# Case Study: A Nanobody on the Helical Face of a Nucleotidyltransferase Domain

The surface covered by this binder is a mixed one. A helix offers greasy side chains beside a histidine and a lysine, and next to it lie the edge of a strand and a short loop carrying acidic residues. The target is a nucleotidyltransferase domain-containing protein from Spirochaetales, and the binder is a nanobody, a single antibody domain that makes contact mainly through three loops, CDR1 to CDR3. Both the structures and the verdicts on binding described here were computed; none was measured in a laboratory.

Target sequence: MNGSAYVDTEREQAYEALLRERVLSLCAGLPCTIYLFGSRARKQARRSSDFDIGIEGLDAQTFRRLKIALQDWLEESPIPHTIDVIDFSHADPVFVIHVKKDAIIWKKS

Starting nanobody sequence: QVQLVESGGGLVQAGGTLKLSCAASGSTVSDLLMAWYRQAPGKQRELVASIGTDGSTIYADSVKGRFTISKDNAENTLYLRMNSLKPEDTAVYYCKAIPIEDPGGEGYWGQGTQVTVSS

The two are predicted to dock like this:
């Protein structure tokens, strides 16, 4: 099956919108910036692609609690994909600089 | 495990050119964010140039226009072409690789290659 060349863009856009709405809700009132990055930000996603989320401006404990809450919510959601949530405040600075070039900002501080 | 081996360093006169190589094994360079760092005696290690998995590049201001970072996927090797070398470029040059799937990790370092630029 050659499924990697086939993307259901309407369904995938609905998943992204649902994820974005949840992330914004969980982060409401927090002093952070939220990025979508990776293949979905570059519009190169395949059907099996994860969502890559970067969060900047939180201490490590707050980030970890938010990551867990988002992952728990995802398990109950209709989204069939996993999420990779990266702490941009504590990741390798060279990595962050490179992925931000194509990232979409979902929330500014 | 990713292993990195630098080569191509040496002694060169100011204004000269060198090409450094960093041969990677244990992973494909197309899956690695890669960078060159340098460390002069008594100084902190500093970023020289980096290249993303999409081929995008970043240069330190001190080397812009003189140095070029590139990857060769067929040779699984990272390069740094250094033109118009200055005595201030004298340092040990280190290759670094960060797997795209483990961006929070420490990454992998080579052992370094010495570049000496005489006036």
């Amino acid at each position: 099956m050659n499924g990697s060349a086939y993307v259901d863009t309407e369904r995938e856009q609905a998943y992204e919108a649902l994820l974005r709405e949840r992330v914004l809700s969980l982060c409401a009132g927090l002093p952070c910036t939220i990025y979508l990055f990776g293949s979905r930000a570059r519009k190169q996603a395949r059907r099996s692609s994860d969502f890559d989320i970067g969060i900047e401006g939180l201490d490590a404990q707050t980030f970890r609690r938010l990551k867990i809450a988002l992952q728990d919510w995802l398990e109950e959601s209709p989204i069939p994909h996993t999420i990779d949530v990266i702490d941009f405040s504590h990741a390798d600075p060279v990595f962050v600089i490179h992925v931000k070039k194509d990232a979409i900002i979902w929330k500014k501080s | 495990q990713v292993q990195l081996v630098e080569s191509g360093g040496g002694l060169v006169q100011a204004g000269g050119t060198l090409k450094l190589s960093c041969a990677a094994s244990g992973s494909t360079v197309s899956d690695l964010l890669m960078a060159w760092y340098r460390q002069a005696p008594g100084k902190q290690r500093e970023l020289v140039a980096s290249i993303g998995t999409d081929g995008s590049t970043i240069y330190a201001d001190s080397v812009k226009g003189r140095f070029t970072i590139s990857k060769d996927n067929a040779e699984n090797t990272l390069y740094l072409r250094m033109n118009s070398l200055k005595p201030e470029d004298t340092a040990v040059y280190y290759c670094k690789a960060i797997p795209i799937e483990d961006p929070g990790g420490e990454g992998y370092w080579g052992q370094g290659t010495q570049v000496t630029v005489s006036s």

Residues are numbered sequentially along each chain, not by an antibody scheme. In the starting model, the binder's L33 (CDR1) packed on the target's V94, F95 and H98, and its framework residue L47 also reached V94. In CDR2, S50 and S56 hydrogen-bonded to the target's H98, S56 also to K101, and I58 lay against I97 and H98. In CDR3, K96 formed a salt bridge with the target's D92, I98 packed on that same residue, and P103 sat against I86 and F95. One flaw stood out: the binder's D54 lay near the target's D102, another negative charge.

Each design below was compared with the reference, the best design up to that point.

## 1. S50L

This design carried one mutation in CDR2, serine 50 to leucine. It was predicted to weaken binding greatly, and the reference stayed as it was. S50 had both hydrogen-bonded to and packed on the target's H98. With L50 the model reached no reliable placement, so its new contacts cannot be read. Leucine is larger and cannot hydrogen-bond through its side chain, which probably suits this spot poorly.

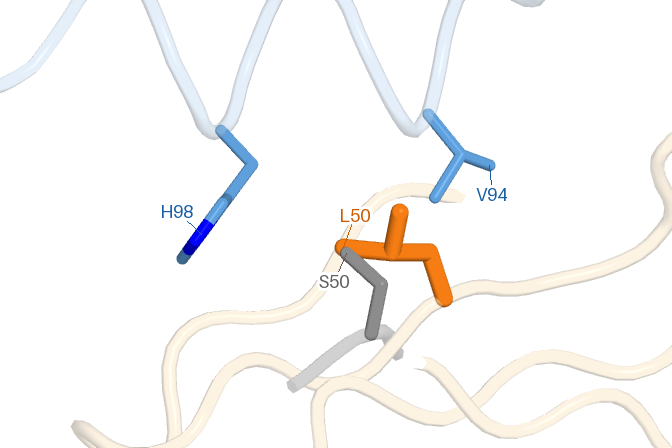
S50L beside the target's V94 and H98, with the old side chain in gray, the new one in orange and the target's residues in blue. These views use one predicted model apiece and draw its polar contacts as dashes; the text counts only contacts that most of the models share.

## 2. S50D and D54Y

Two CDR2 mutations came together here, S50D and D54Y. The pair was predicted to weaken binding greatly, and neither was kept. S50 had held the target's H98, while D54 had sat near the like-charged D102. Again no dependable pose emerged, so the contacts explain little, and the two mutations cannot be judged separately. At position 50, aspartate is polar but bulkier than serine and charged.

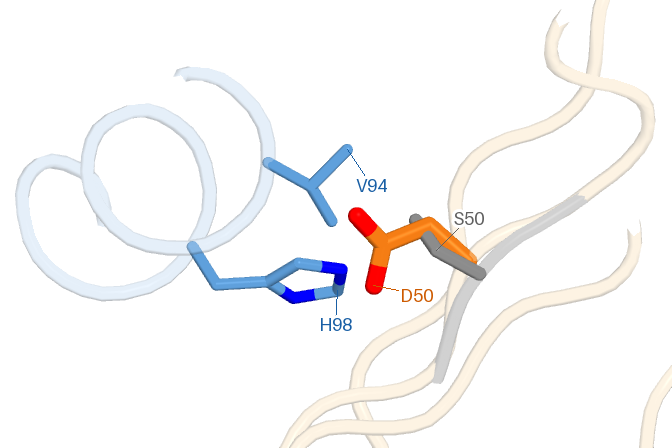
S50D laid onto the earlier design's pose, beside the target's V94 and H98.

## 3. I100T

Isoleucine 100, in CDR3, became threonine. This design was predicted to strengthen binding, and it became the new reference. I100 had no lasting contact with the target, whereas T100 packed on the target's F95, and the neighboring P103 now also reached A91. A smaller, partly polar side chain may simply fit this place better than a bulky greasy one that had found no partner.

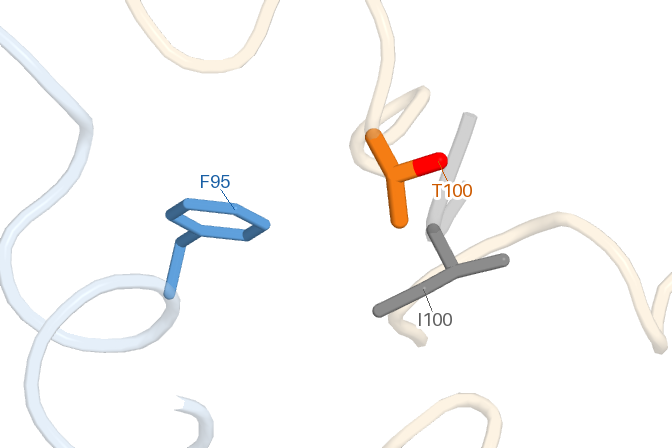
I100T beside the target's F95.

## 4. I58Q

In CDR2, isoleucine 58 was exchanged for glutamine. The change was predicted to weaken binding, so I58 was retained. In the reference, I58 packed on the target's I97, H98 and K101; Q58 made only marginal contact with I97 and H98. P103 also lost its hold on A91. A new salt bridge between the binder's D54 and the target's K101 did not make up the difference, perhaps because a polar side chain is a poor substitute for a greasy one here.

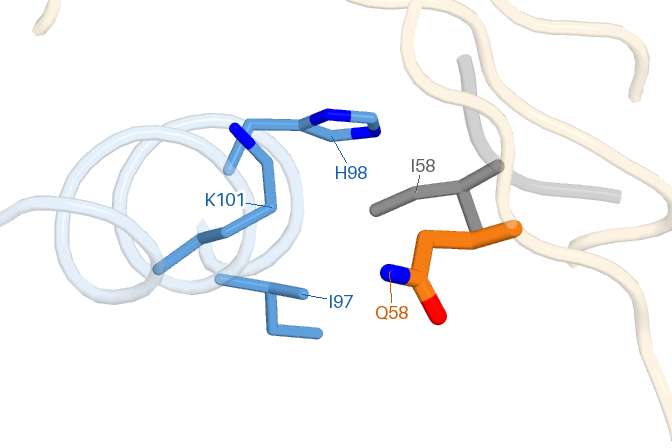
I58Q beside the target's I97, H98 and K101.

## 5. P103F

Proline 103, in CDR3, was replaced by phenylalanine. Binding was predicted to be greatly weakened, and the proline stayed. P103 had packed on the target's I86, A91 and F95 and shared a backbone-to-backbone hydrogen bond with D92. F103 kept I86 and F95 but lost A91 and that hydrogen bond. The whole pose shifted, and S56 let go of H98. The larger ring was probably hard to fit without disturbing its surroundings.

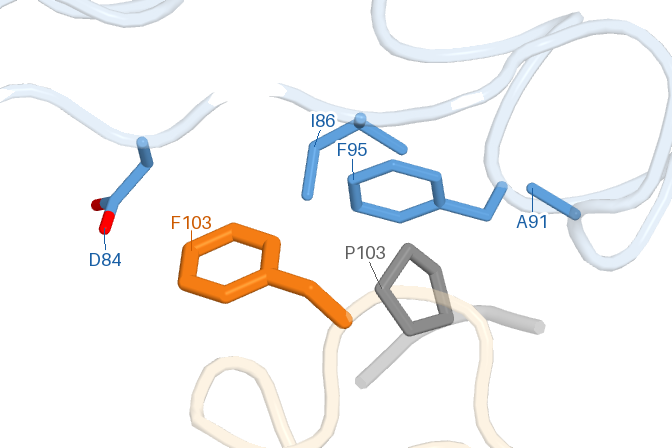
P103F beside the target's D84, I86, A91 and F95.

## 6. G52N

Glycine 52, in CDR2, became asparagine. Predicted binding was essentially unchanged, and the reference was not replaced. G52 had only grazed the target's H98, while N52 packed against it. The added contact brought no predicted benefit, a reminder that touching more of the target is not the same as binding it better.

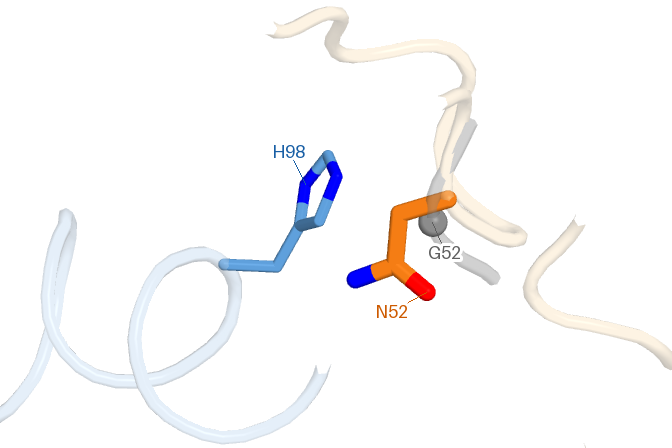
G52N beside the target's H98.

## 7. P103Y and G104R

This design changed two neighbors in CDR3, P103Y and G104R. Together they were predicted to weaken binding greatly, and neither was carried forward. Y103 kept the target's I86 and F95 but lost A91 and the backbone hydrogen bond with D92. G104 had lightly touched H90, A91 and D92; R104 reached only H90, and just faintly. The loss at 103 resembles that seen with phenylalanine, but this pair cannot show what arginine at 104 does alone.

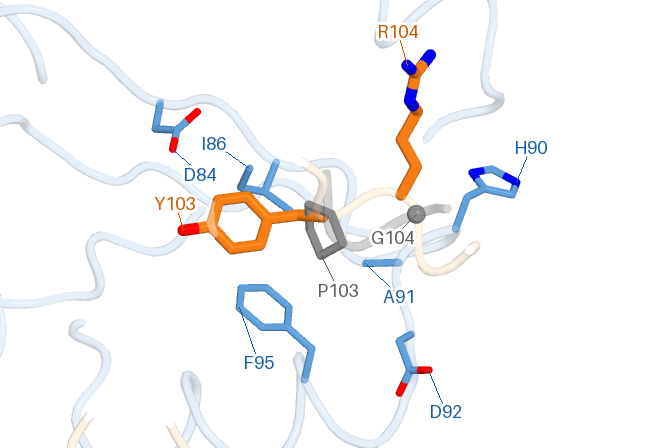
P103Y and G104R beside the target's D84, I86, H90, A91, D92 and F95.

## 8. S50H

Serine 50 was changed to histidine. The result was a large predicted weakening, and serine remained. S50's hydrogen bond and packing with the target's H98 were again replaced by no trustworthy pose. Histidine can hydrogen-bond, so polarity alone does not seem to satisfy this position; serine's small size probably matters as well.

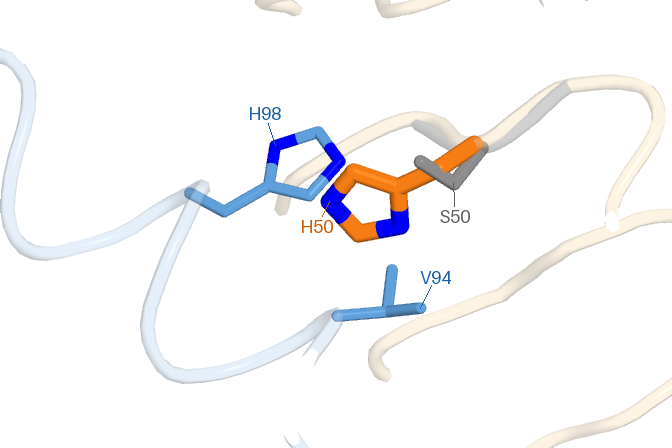
S50H laid onto the earlier design's pose, beside the target's V94 and H98.

## 9. G104Y

Glycine 104, in CDR3, became tyrosine. The mutation was predicted to strengthen binding, and this design became the new reference. Where G104 had only skimmed the target's H90, A91 and D92, Y104 packed on I86, D87, H90 and A91, and its side chain hydrogen-bonded to the backbone of D87. Tyrosine offers both a broad aromatic ring and a polar hydroxyl, a likely match for this mixed strand and loop surface.

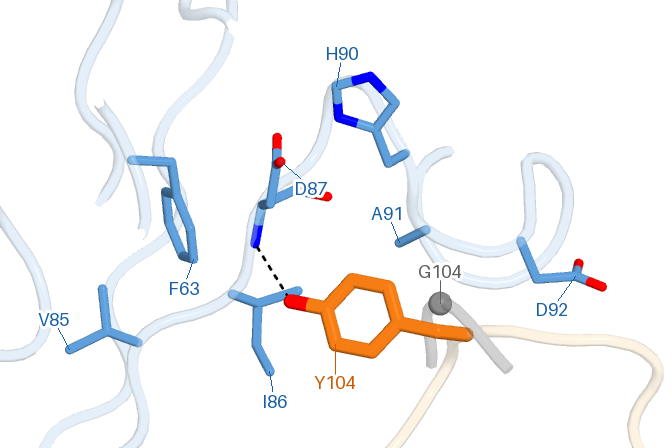
G104Y beside the target's F63, V85, I86, D87, H90, A91 and D92.

## 10. P103M

Proline 103 was replaced by methionine, now with Y104 beside it. Binding was predicted to be weaker, and the reference kept its proline. M103 still packed on the target's I86 and F95 and preserved the backbone hydrogen bond with D92, but it lost A91. A flexible side chain in place of a rigid ring may be part of the cost.

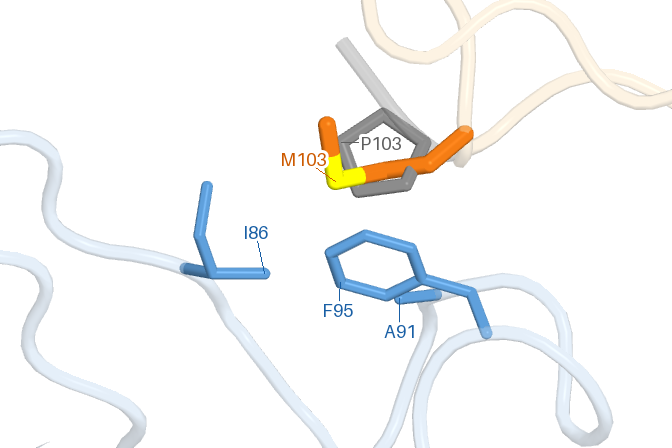
P103M beside the target's I86, A91 and F95.

## 11. S56D

Serine 56, in CDR2, became aspartate. Predicted binding barely moved, so the mutation was not adopted. The hydrogen bond to the target's H98 survived, and D56 added packing and a salt bridge with K101. Opposite charges suit each other, yet no net gain was predicted; the contacts do not show what offset it.

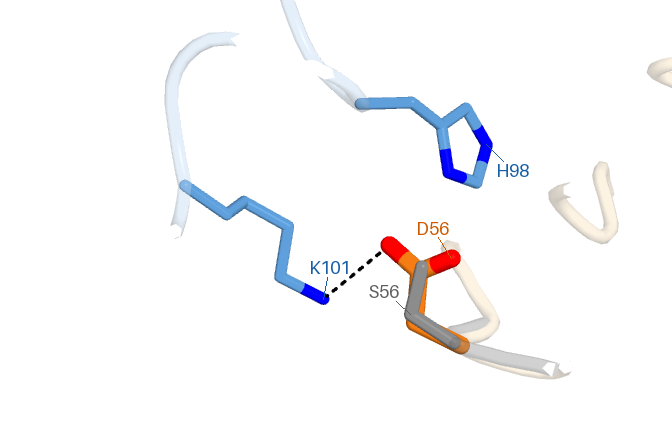
S56D beside the target's H98 and K101.

## 12. I98R and P103R

Two CDR3 residues became arginine, I98R and P103R. The combination was predicted to weaken binding greatly, and both were dropped. On paper the contacts looked rich: R98 packed on and formed a salt bridge with the target's D92, and R103 formed one with D84 while keeping I86, F95 and the backbone hydrogen bond with D92. I58 also gained K101. Against this, R103 lost A91 and T100 lost F95. New charge pairs evidently did not rescue the prediction, and the two mutations' shares in it cannot be separated.

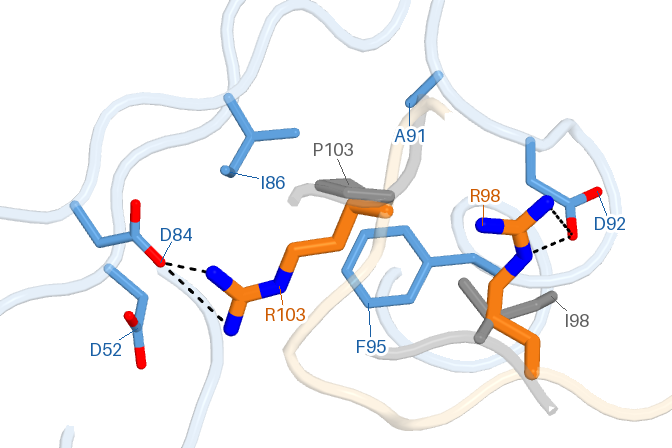
I98R and P103R beside the target's D52, D84, I86, A91, D92 and F95.

## 13. I51Q

Isoleucine 51, in CDR2, was changed to glutamine. This was predicted to leave binding about the same, and the isoleucine was kept. Both side chains only brushed the target's H98, so the neutral outcome is in keeping with a position at the margin of the interface.

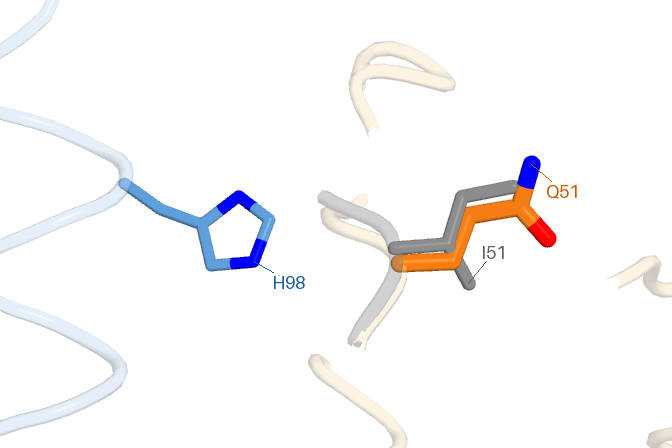
I51Q beside the target's H98.

## 14. L33R and I98V

This design paired L33R in CDR1 with I98V in CDR3. It was predicted to weaken binding greatly, and the reference held. L33 had packed on the target's V94, F95 and H98; R33 kept only F95 and added a salt bridge with D92. V98 scarcely touched D92, where I98 had packed. Nearby, L47 lost V94, and S50 packed on V94 instead of H98. Placing a charge among greasy residues was probably unfavorable, though the pair leaves each mutation's share unknown.

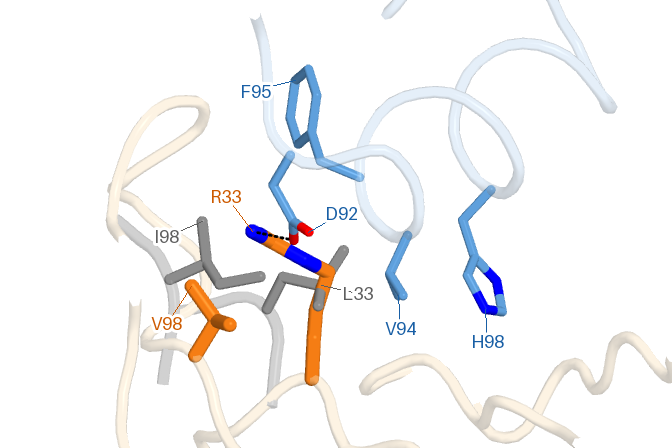
L33R and I98V beside the target's D92, V94, F95 and H98.

## 15. G52L and D102R

Here G52L in CDR2 was combined with D102R in CDR3. The pair was predicted to strengthen binding, and the design became the new reference. G52 had barely met the target's H98, whereas L52 packed on both F95 and H98, and I58 regained K101. The binder's D102 had no lasting contact; R102 came near the target's K67, a like charge that would not be expected to help. Greasy packing by L52 is a plausible contributor, but the mutations were not tested apart.

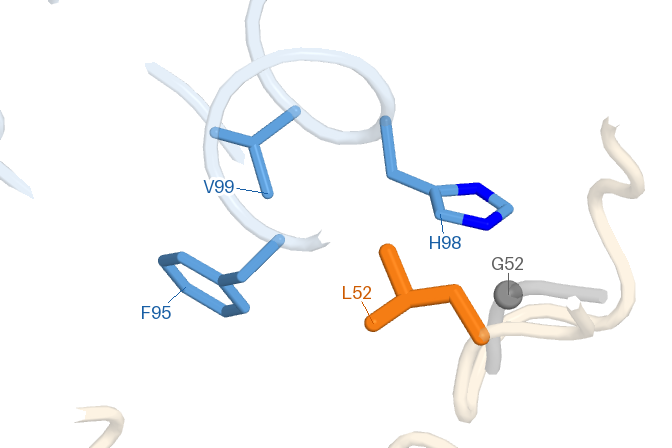
G52L beside the target's F95, H98 and V99.

## 16. P103V

Proline 103 became valine. The design was predicted to bind more weakly, and proline stayed in place. Unusually, V103 kept every listed contact of the old residue: I86, A91, F95 and the backbone hydrogen bond with D92. The contacts therefore do not explain the loss. Proline's ring restricts its own backbone, and losing that rigidity is one possible reason.

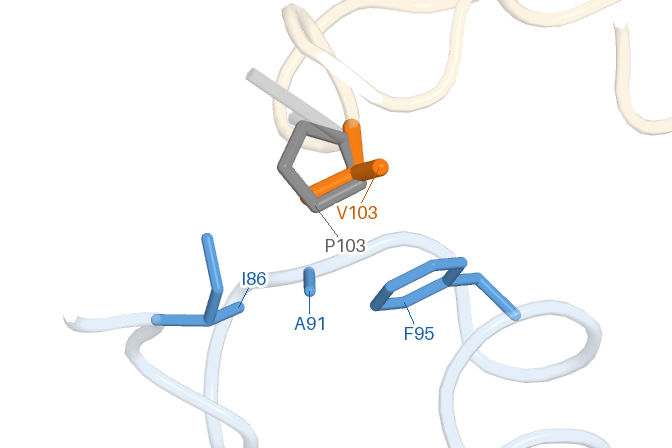
P103V beside the target's I86, A91 and F95.

## 17. I51L

Isoleucine 51 was exchanged for leucine, a residue of the same size and similar greasiness. Even so, binding was predicted to be greatly weakened, and the mutation was rejected. L51 lost the faint touch on the target's H98. Around it, S50 no longer packed on H98, D54 no longer packed on R42, and I58 lost K101, while S56 gained a hydrogen bond to K101. Why leucine disrupted so much when glutamine did not is unclear from the contacts.

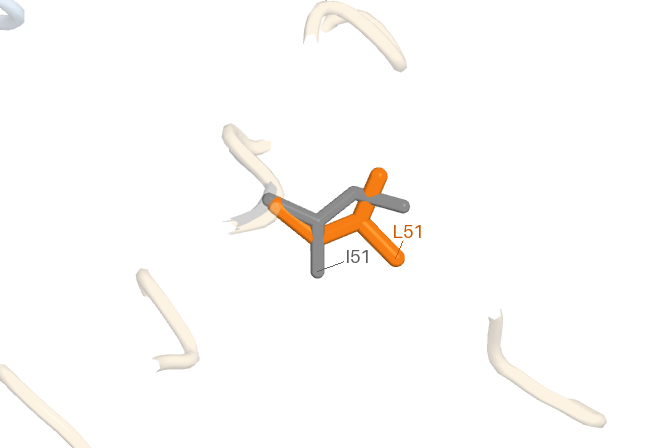
I51L with the old binder laid onto the new pose, where no target residue lies close enough to be drawn.

## The Final Design

The best design overall was the one carrying I100T, G104Y, G52L and D102R. It was predicted to bind far more strongly than the starting nanobody, and its modelled interface was confident.

Final nanobody sequence: QVQLVESGGGLVQAGGTLKLSCAASGSTVSDLLMAWYRQAPGKQRELVASILTDGSTIYADSVKGRFTISKDNAENTLYLRMNSLKPEDTAVYYCKAIPTERPYGEGYWGQGTQVTVSS

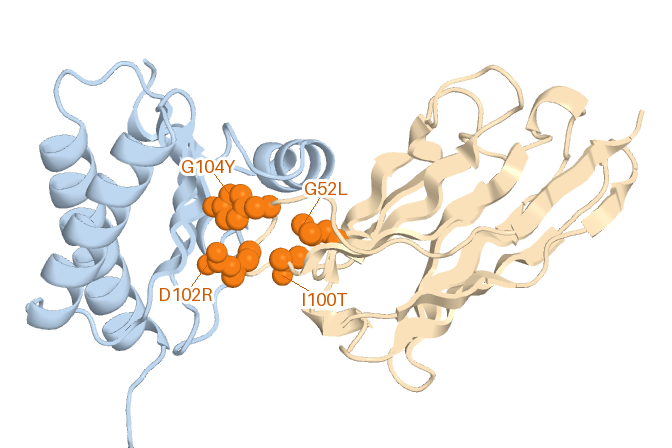
The whole final complex, with the target in pale blue, the binder in pale orange and the side chains that differ from the start as orange spheres.

## What This Target Wants from a Binder

The predictions favor a greasy core against the target's helix. L33 and I58 cover V94, F95, I97 and H98, and leucine at 52 appears to extend that patch, though it was tested only alongside D102R. Glutamine at 58 was predicted to cost binding; arginine at 33 appeared in a failing pair, so its own effect is unproven.

Position 50 favors a small polar residue beside the target's H98: leucine and histidine failed there, as did aspartate in a pair. Position 103 favors proline, since phenylalanine, methionine and valine each lost ground alone, as did tyrosine and arginine in pairs. Next to it, tyrosine at 104 suits the strand and loop around D87 and H90, and threonine at 100 serves better than isoleucine against F95.

Charge deserves caution. K96 faces the target's D92 and D54 pairs with its R42 in the final model, but the salt bridges added in other designs brought no predicted gain. Position 56 accepted serine or aspartate equally, while position 51 tolerated glutamine but not leucine, so even a mild change at the margin needs checking. The broad lesson is to fill greasy gaps, keep the small and rigid residues that already fit, and not to count on extra contacts alone.